Designing a nanobody against a fungal thioesterase domain protein

The starting design is a nanobody modelled against a thioesterase domain-containing protein from the Sordariomyceta fungi. All structures and binding effects described here are computed, and none has been measured.

Target sequence: MYQHLNNSIYNFLYDSVVNTYLIEHCSLSPAGSEQHGVVVHSHSDYFASISFPAVAELALRVNKLGKSSVTYEIALFEKGVDQVRAVAEFVHVFVERSTGRPTASGMTDEMRRGLEQIQVVKARENKL

Starting nanobody: DVQLVESGGGLVQPGGSLRLSCAASGRSISDLVMGWFRQAPGKEREFVVAINIFGSTYDAVSLEGRFTISRDNAKNTVYLQINSLRPEDTAVYYCASMTVTLRSSSGYATLDIYWGQGTLVTVSS

Structure prediction before any mutation:
């Protein structure tokens, strides 16, 4: 069920962990990479609010990895609290910077290898 | 290792505008996710607006687009433009830099926020 996010701070947090992973494990260059991700779908489920300046913890994984697309799942926690605060699903499509269209050859090998490190079990992926 | 100093707060009338500044030192803001938060008396600190390293901005929907973040990398300074000020905008405004640290290759990360000292904005007629 699709739910609209109540506060863009959550989108900001999800964006931040995804981009950090892409930079550190997928060789994304913020200024120089020819491919970048565009969000084409998102939703988030809330279970409890988080307040600042609390320390946030995030767990990122990949649920599905296509030729030019990736589906992320992000769980948000407040440090010291076991209950998950929110869970989000985001879909990126990787596009060329110059055209805005998905690349004909799909994501780079470096991108794919980095994302595969946090991908869920393949059998589950195949049922989708 | 980043220090943030806000300025530009003060007393303003409802309907007015104000520009806050956040001077950063120790690190270049071009490499940082930057944002503004505020804390009204008796309330929890709340998110106002942020800008990521790609230049994309995120703002609180409840603030109706009245708050705009921008940055000047040459001056290592981030700005908050506040328009159509209302009495409920009275708060201490905090500049923040945010760092996500991956703690393992399994996708676990922590978010650390480095805060400035804050600058008070008072809106009253």
């Amino acid at each position: 069920m699709y739910q609209h996010l109540n506060n863009s701070i959550y989108n900001f947090l999800y964006d931040s962990v995804v981009n950090t992973y892409l930079i550190e494990h997928c060789s994304l260059s913020p200024a120089g990479s020819e491919q970048h991700g565009v969000v084409v779908h998102s939703h988030s489920d809330y279970f409890a609010s988080i307040s600042f300046p609390a320390v946030a913890e995030l767990a990122l994984r990949v649920n599905k990895l296509g030729k030019s697309s990736v589906t992320y799942e992000i769980a948000l926690f407040e440090k010291g609290v076991d209950q998950v605060r929110a869970v989000a699903e985001f879909v990126h499509v990787f596009v060329e910077r110059s055209t805005g269209r998905p690349t004909a050859s799909g994501m780079t090998d470096e991108m794919r290898r980095g994302l595969e490190q946090i991908q869920v079990v393949k059998a589950r992926e195949n049922k989708l | 290792d980043v220090q943030l100093v806000e300025s530009g707060g003060g007393l303003v009338q409802p309907g007015g505008s104000l520009r806050l500044s956040c001077a950063a030192s120790g690190r270049s803001i071009s490499d940082l996710v930057m944002g503004w938060f505020r804390q009204a008396p008796g309330k929890e600190r709340e998110f106002v607006v942020a800008i990521n390293i790609f230049g994309s901005t995120y703002d609180a929907v409840s603030l109706e687009g009245r708050f705009t973040i921008s940055r000047d990398n040459a001056k290592n300074t981030v700005y908050l433009q506040i328009n159509s000020l209302r009495p409920e905008d009275t708060a201490v405004y905090y500049c923040a830099s945010m760092t996500v640290t991956l703690r393992s290759s399994s996708g676990y990360a922590t978010l650390d926020i480095y805060w400035g000292q804050g600058t008070l904005v008072t809106v009253s007629s």

Residues are numbered sequentially along each chain, without an antibody numbering scheme. The nanobody's CDR3 runs beside a target strand, where Gly107, Ala109 and Leu111 form backbone hydrogen bonds with target Leu60, Leu58 and Ala56. Its Val100 and Leu102 rest on the target's helical surface, between Ser16 and Glu24. Nanobody Val33, Ala50, Tyr58 and Met98 surround target Phe12, while CDR2 hydrogen-bonds to target Asp15 and Ser8 and reaches the loop around target Pro30. Framework residues cover target Ser8, Ile9, Phe52 and Pro53. This design is the first lead, and each candidate is made from the current lead.

1. L102M changes a CDR3 leucine that lies against target Thr20, Tyr21 and Glu24. What the mutation does, in the prediction, is leave binding about as it was. Methionine meets the same residues, probably because it is similarly nonpolar and long enough to span them. The lead keeps leucine.

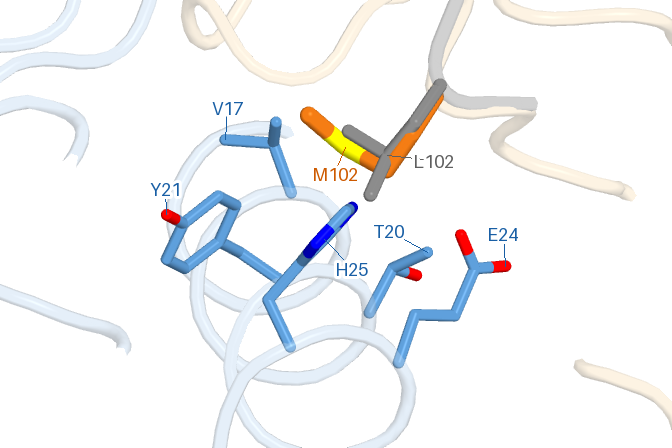
L102M beside target Thr20, Tyr21 and Glu24, with the old side chain gray, the new one orange and target residues blue. Here and below, any dashes link polar atoms that lie close in one sampled model; the text counts only contacts that most of the models share.

2. Y108K replaces a CDR3 tyrosine that rests on target Glu57 and hydrogen-bonds to it. Against the target, this candidate is predicted to perform on par with the current lead. Lysine only grazes target Leu58 and Ala59, while nanobody Leu111 gains contact with Leu58. The hydrogen bond seems dispensable, perhaps because water can satisfy the glutamate instead. Tyrosine stays.

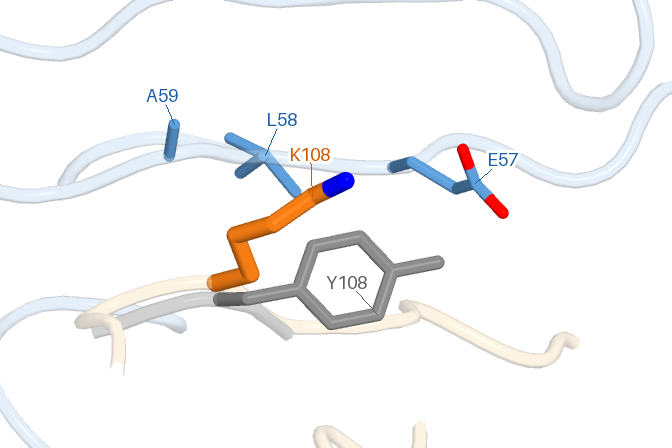
Y108K with target Glu57, Leu58 and Ala59.

3. S106G and I113T come together in CDR3. Ser106 brushes target Leu60 and Ile118, and Ile113 sits against target Phe52. So, candidate versus current lead: the candidate is predicted to bind tighter. Gly106 lightly touches the same residues plus target Tyr21 and His25, Thr113 makes no lasting contact, and nanobody Ala109 now meets target Val17. Glycine's flexibility may help the loop settle, but neither mutation can be credited alone. Both are carried forward.

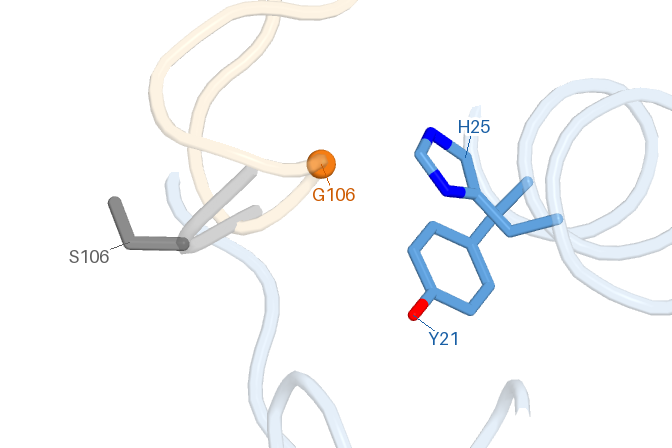
S106G near target Tyr21 and His25, with the old nanobody laid onto the new pose.

4. Y58L alters a CDR2 tyrosine that contacts target Asn11, Phe12 and Asp15 and hydrogen-bonds to Asp15. What this does is reduce predicted binding. Leucine lies against target Ser8, Ile9 and Phe12 and has no hydroxyl to offer Asp15. The hydrogen bonds from nanobody Asn52 to Asp15 and from nanobody Asp59 to Ser8 also disappear, suggesting that the tyrosine organizes a small polar network. The lead is unchanged.

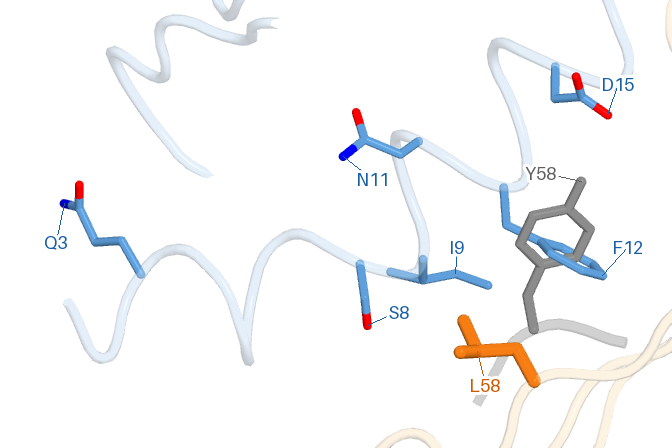
Y58L among target Ser8, Ile9, Asn11, Phe12 and Asp15.

5. S105W concerns a CDR3 serine in light contact with target Tyr21, His25, Gln117 and Ile118. In the model, this candidate performs worse than the current lead. Tryptophan finds no stable partner on the target, although nanobody Tyr108 gains contact with target Ala59. The large ring may be left exposed, adding nonpolar surface with nothing to bury it against. Serine stays.

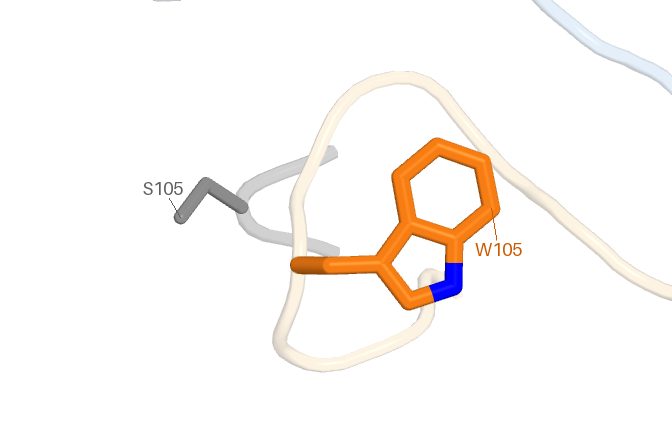
S105W, with no target residue close enough to be drawn.

6. Y108D puts aspartate in place of the CDR3 tyrosine bonded to target Glu57. Set beside the current lead, the candidate is expected to bind about the same. Aspartate just skims target Leu58 and Ala59. Since opposite charges give similar results here, the side chain probably faces mostly solvent. The mutation is not kept.

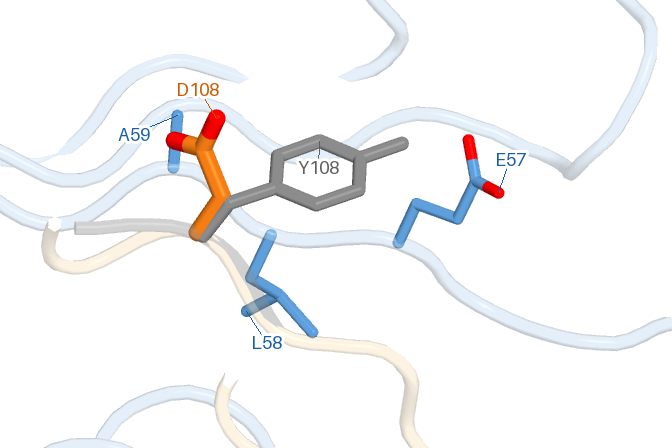
Y108D with target Glu57, Leu58 and Ala59.

7. G106V and G107R replace adjacent CDR3 glycines. Gly106 grazes target Tyr21, His25, Leu60 and Ile118, and Gly107 shares a backbone hydrogen bond with Leu60. What the pair does is lower predicted binding. Arg107 keeps that bond and reaches Ile118, while Val106 loses regular contact with the target. The loop may need backbone angles that glycine adopts most easily, though either mutation could be responsible. Both glycines remain.

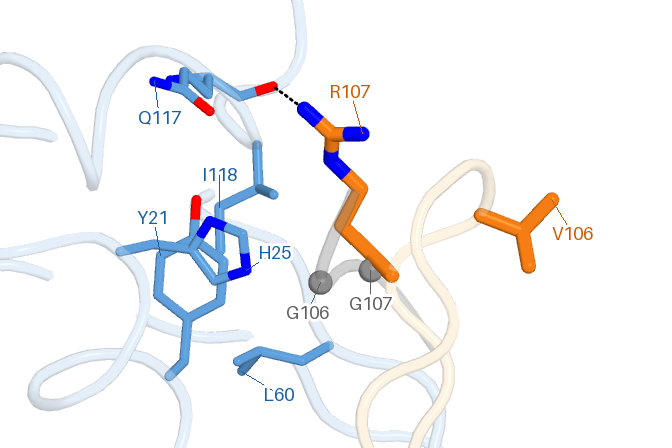
G106V and G107R near target Tyr21, His25, Leu60 and Ile118.

8. F54H changes a CDR2 phenylalanine resting on target Asn19 and Pro30. Against the target, this candidate is predicted to perform far worse than the current lead. Histidine gives up both contacts and meets target Ile23 instead. A phenyl ring stacks well on proline, and the smaller, more polar imidazole is probably a poor substitute on this patch. Phenylalanine is retained.

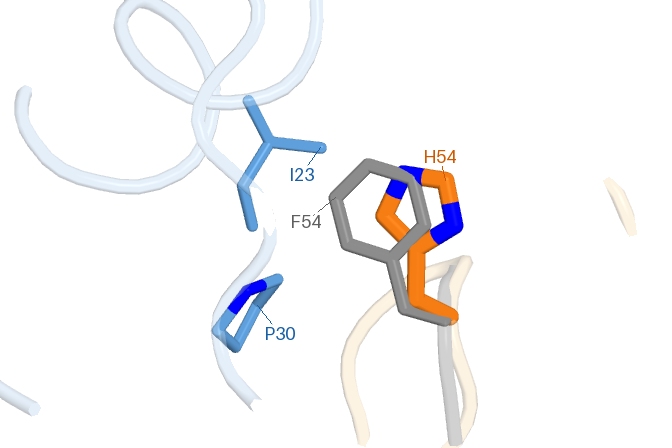
F54H near target Ile23 and Pro30, with the old nanobody laid onto the new pose.

9. V33P mutates the CDR1 valine that touches target Phe12. So, V33P versus the current lead: the candidate has the tighter predicted binding. Proline contacts both Phe12 and target Ser16. Elsewhere, nanobody Phe54 adds target Leu28 and His36, Tyr108 adds target Ala59, and Met98 leaves Phe12. The compact ring may fit the helix more closely while stiffening the nanobody's backbone. This candidate becomes the current lead.

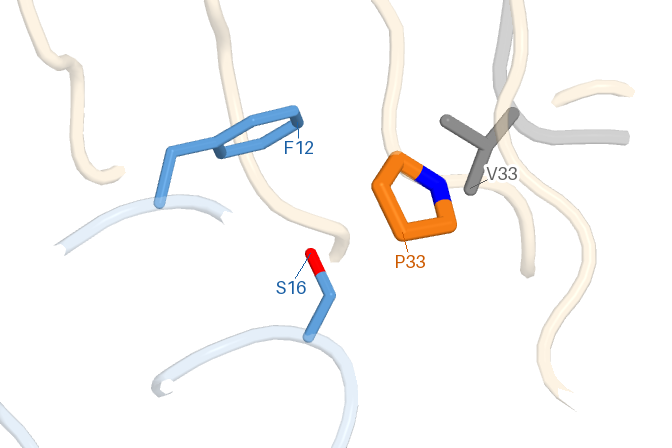
V33P against target Phe12 and Ser16.

10. N52S and L102V shorten two side chains. Asn52 in CDR2 hydrogen-bonds to target Asp15, and Leu102 in CDR3 covers target Thr20, Tyr21 and Glu24. Their joint effect is to reduce computed binding. The nanobody sits differently, with Ser52 only brushing target Phe12 and Asp15, and Val102 meeting target His25. Nanobody Tyr58 also loses its bond to Asp15, and a new salt bridge from nanobody Arg27 to Glu24 apparently fails to compensate. Lost reach at either position could explain this, and neither mutation is kept.

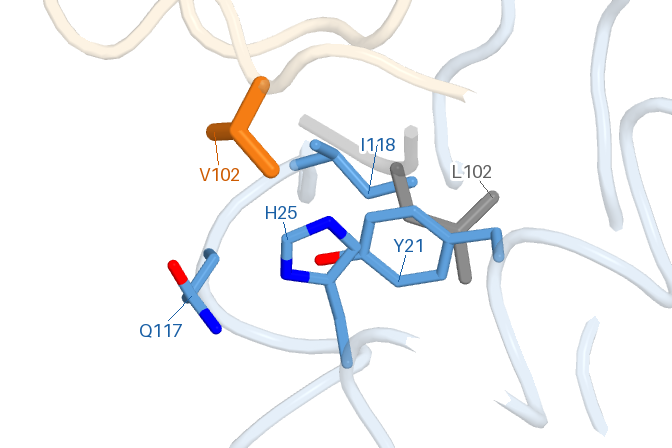
L102V near target Tyr21 and His25, with the old nanobody laid onto the new pose.

11. Y108L returns to the CDR3 tyrosine, which now lies along target Glu57, Leu58 and Ala59 and still hydrogen-bonds to Glu57. This candidate is predicted to perform worse than the current lead. Leucine retains only Ala59. Lysine and aspartate also lacked the hydrogen bond, so its loss is an insufficient explanation. A bulky, wholly nonpolar group may be unwelcome beside the glutamate. Tyrosine stays.

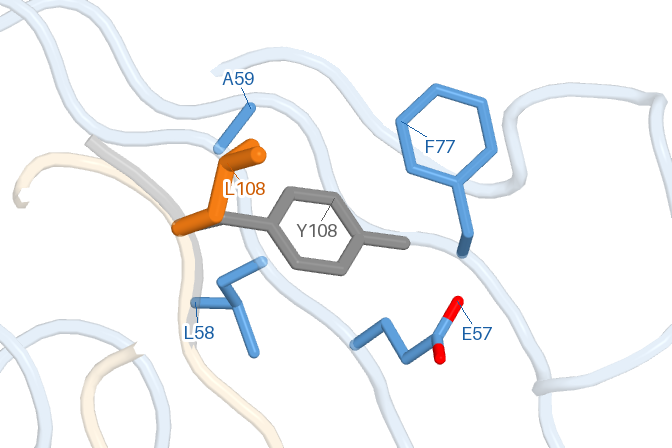
Y108L with target Glu57, Leu58, Ala59 and Phe77.

12. Y108F and T110N remove the hydroxyl that bonds to target Glu57 and replace a CDR3 threonine that skims target Val55, Ala56 and Glu57. Compared with the current lead, the candidate is expected to bind more weakly. Phe108 contacts only target Ala59, Asn110 grazes Ala56 and Glu57, and nanobody Leu111 loses target Val17. The phenylalanine may share leucine's drawback, but losing threonine, which favors an extended backbone, could also matter. The lead stands.

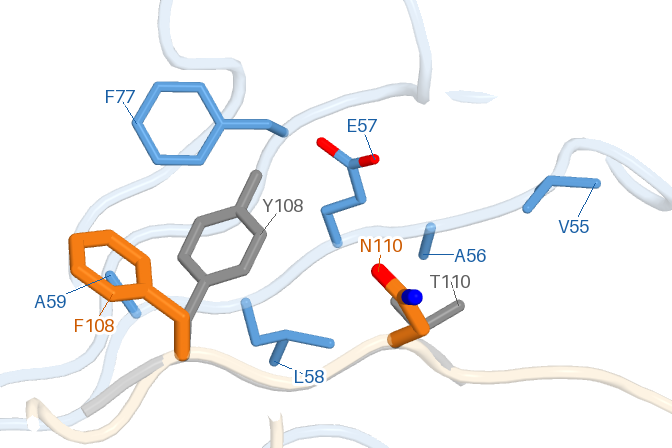
Y108F and T110N along target Val55 to Ala59.

13. F54P and Y58N replace two CDR2 aromatics. Phe54 contacts target Asn19, Leu28, Pro30 and His36, while Tyr58 contacts target Asn11, Phe12, Asp15 and Val39 and hydrogen-bonds to Asp15. What these mutations do is sharply reduce predicted binding. The nanobody moves on the target, Pro54 merely grazes Pro30, and Asn58 touches Asp15 without the hydrogen bond. Nanobody Asp59 also loses its bond to target Ser8. Both losses probably contribute, since replacing either ring alone was unfavorable. Both aromatics remain.

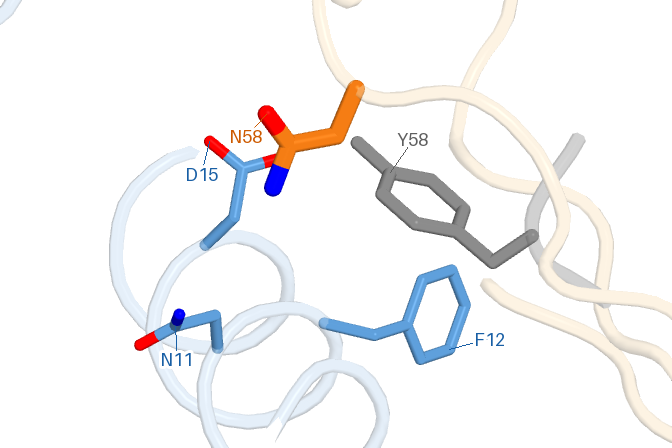
Y58N near target Asn11, Phe12 and Asp15, with the old nanobody laid onto the new pose.

14. V100I and Y108R change the CDR3 valine lying on target Ser16, Val17 and Thr20 and the tyrosine bonded to target Glu57. Against the target, the modelled candidate performs on par with the current lead. Isoleucine keeps the valine's partners, and arginine forms a salt bridge with Glu57 and touches target Ala59. Exposed salt bridges often add little, because water competes for both charges, though the two mutations could also offset each other. Neither is adopted.

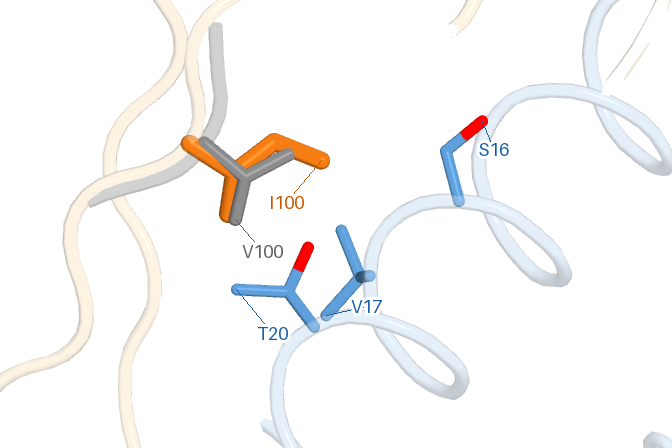
V100I against target Ser16, Val17 and Thr20.

15. S105T and L111Y both fall in CDR3. Ser105 brushes target Tyr21, His25 and Ile118, while Leu111 nestles among target Leu13, Val17, Ala56 and Leu58. So, candidate versus current lead: the candidate is predicted to bind far more weakly. Thr105 has no persistent contact. Tyr111 keeps the backbone bond to Ala56 but trades Val17 for target Ser16, and nanobody Ala109 loses Val17 too. Tyrosine may be too large and polar for this pocket between helix and strand, although the threonine could share the blame. The lead is unchanged.

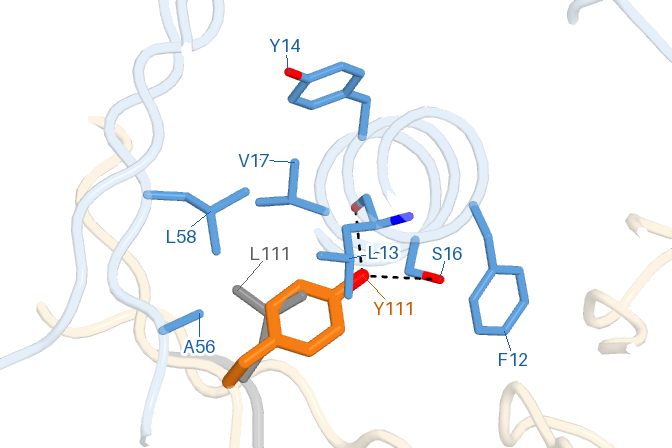
L111Y among target Leu13, Ser16, Val17, Ala56 and Leu58.

16. Y108A reduces the CDR3 tyrosine along target Glu57, Leu58 and Ala59 to a methyl group. What this does is leave predicted binding roughly as it was. Alanine only skims Leu58 and Ala59, and nanobody Met98 regains target Phe12. Neither the ring nor its hydrogen bond appears necessary, which fits the idea that leucine's problem was its nonpolar bulk. The lead keeps tyrosine.

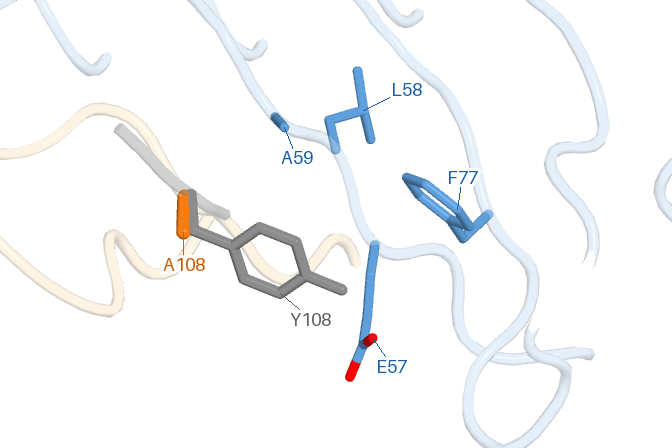
Y108A with target Glu57, Leu58, Ala59 and Phe77.

The best design overall is candidate 9, which carries V33P, S106G and I113T. Its interface is modelled with confidence, and it is predicted to bind far better than the starting design.

Final nanobody: DVQLVESGGGLVQPGGSLRLSCAASGRSISDLPMGWFRQAPGKEREFVVAINIFGSTYDAVSLEGRFTISRDNAKNTVYLQINSLRPEDTAVYYCASMTVTLRSSGGYATLDTYWGQGTLVTVSS

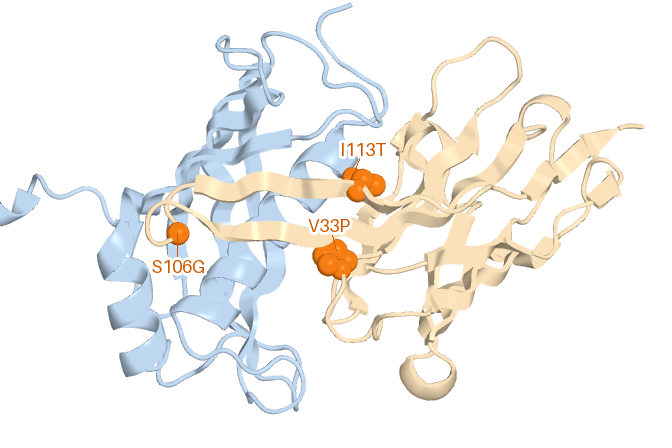
The final complex, with the target pale blue, the nanobody pale orange and side chains that differ from the start as orange spheres.

Along the target's helical surface, the predictions favor a compact proline at nanobody position 33 against target Phe12 and Ser16, with Tyr58 and Asn52 hydrogen-bonding to target Asp15. They favor phenylalanine at nanobody position 54, over the patch around target Pro30. Medium nonpolar side chains suit the rest of this surface: valine or probably isoleucine at nanobody position 100, and leucine or methionine at 102.

Along the target strand from Ala56 to Leu60, the favored designs pair the CDR3 backbone with the target's and tuck nanobody Leu111 against target Leu13 and Val17. They keep nanobody positions 105 to 107 small, as serine and two glycines, and carry threonine at 113, although evidence for these choices and for Leu111 comes mostly from paired mutations. Nanobody position 108 accepts tyrosine, alanine or either charge. The predictions argue against wholly nonpolar bulk at 108, larger side chains at 105 to 107 or 111, and removing either aromatic ring at 54 or 58.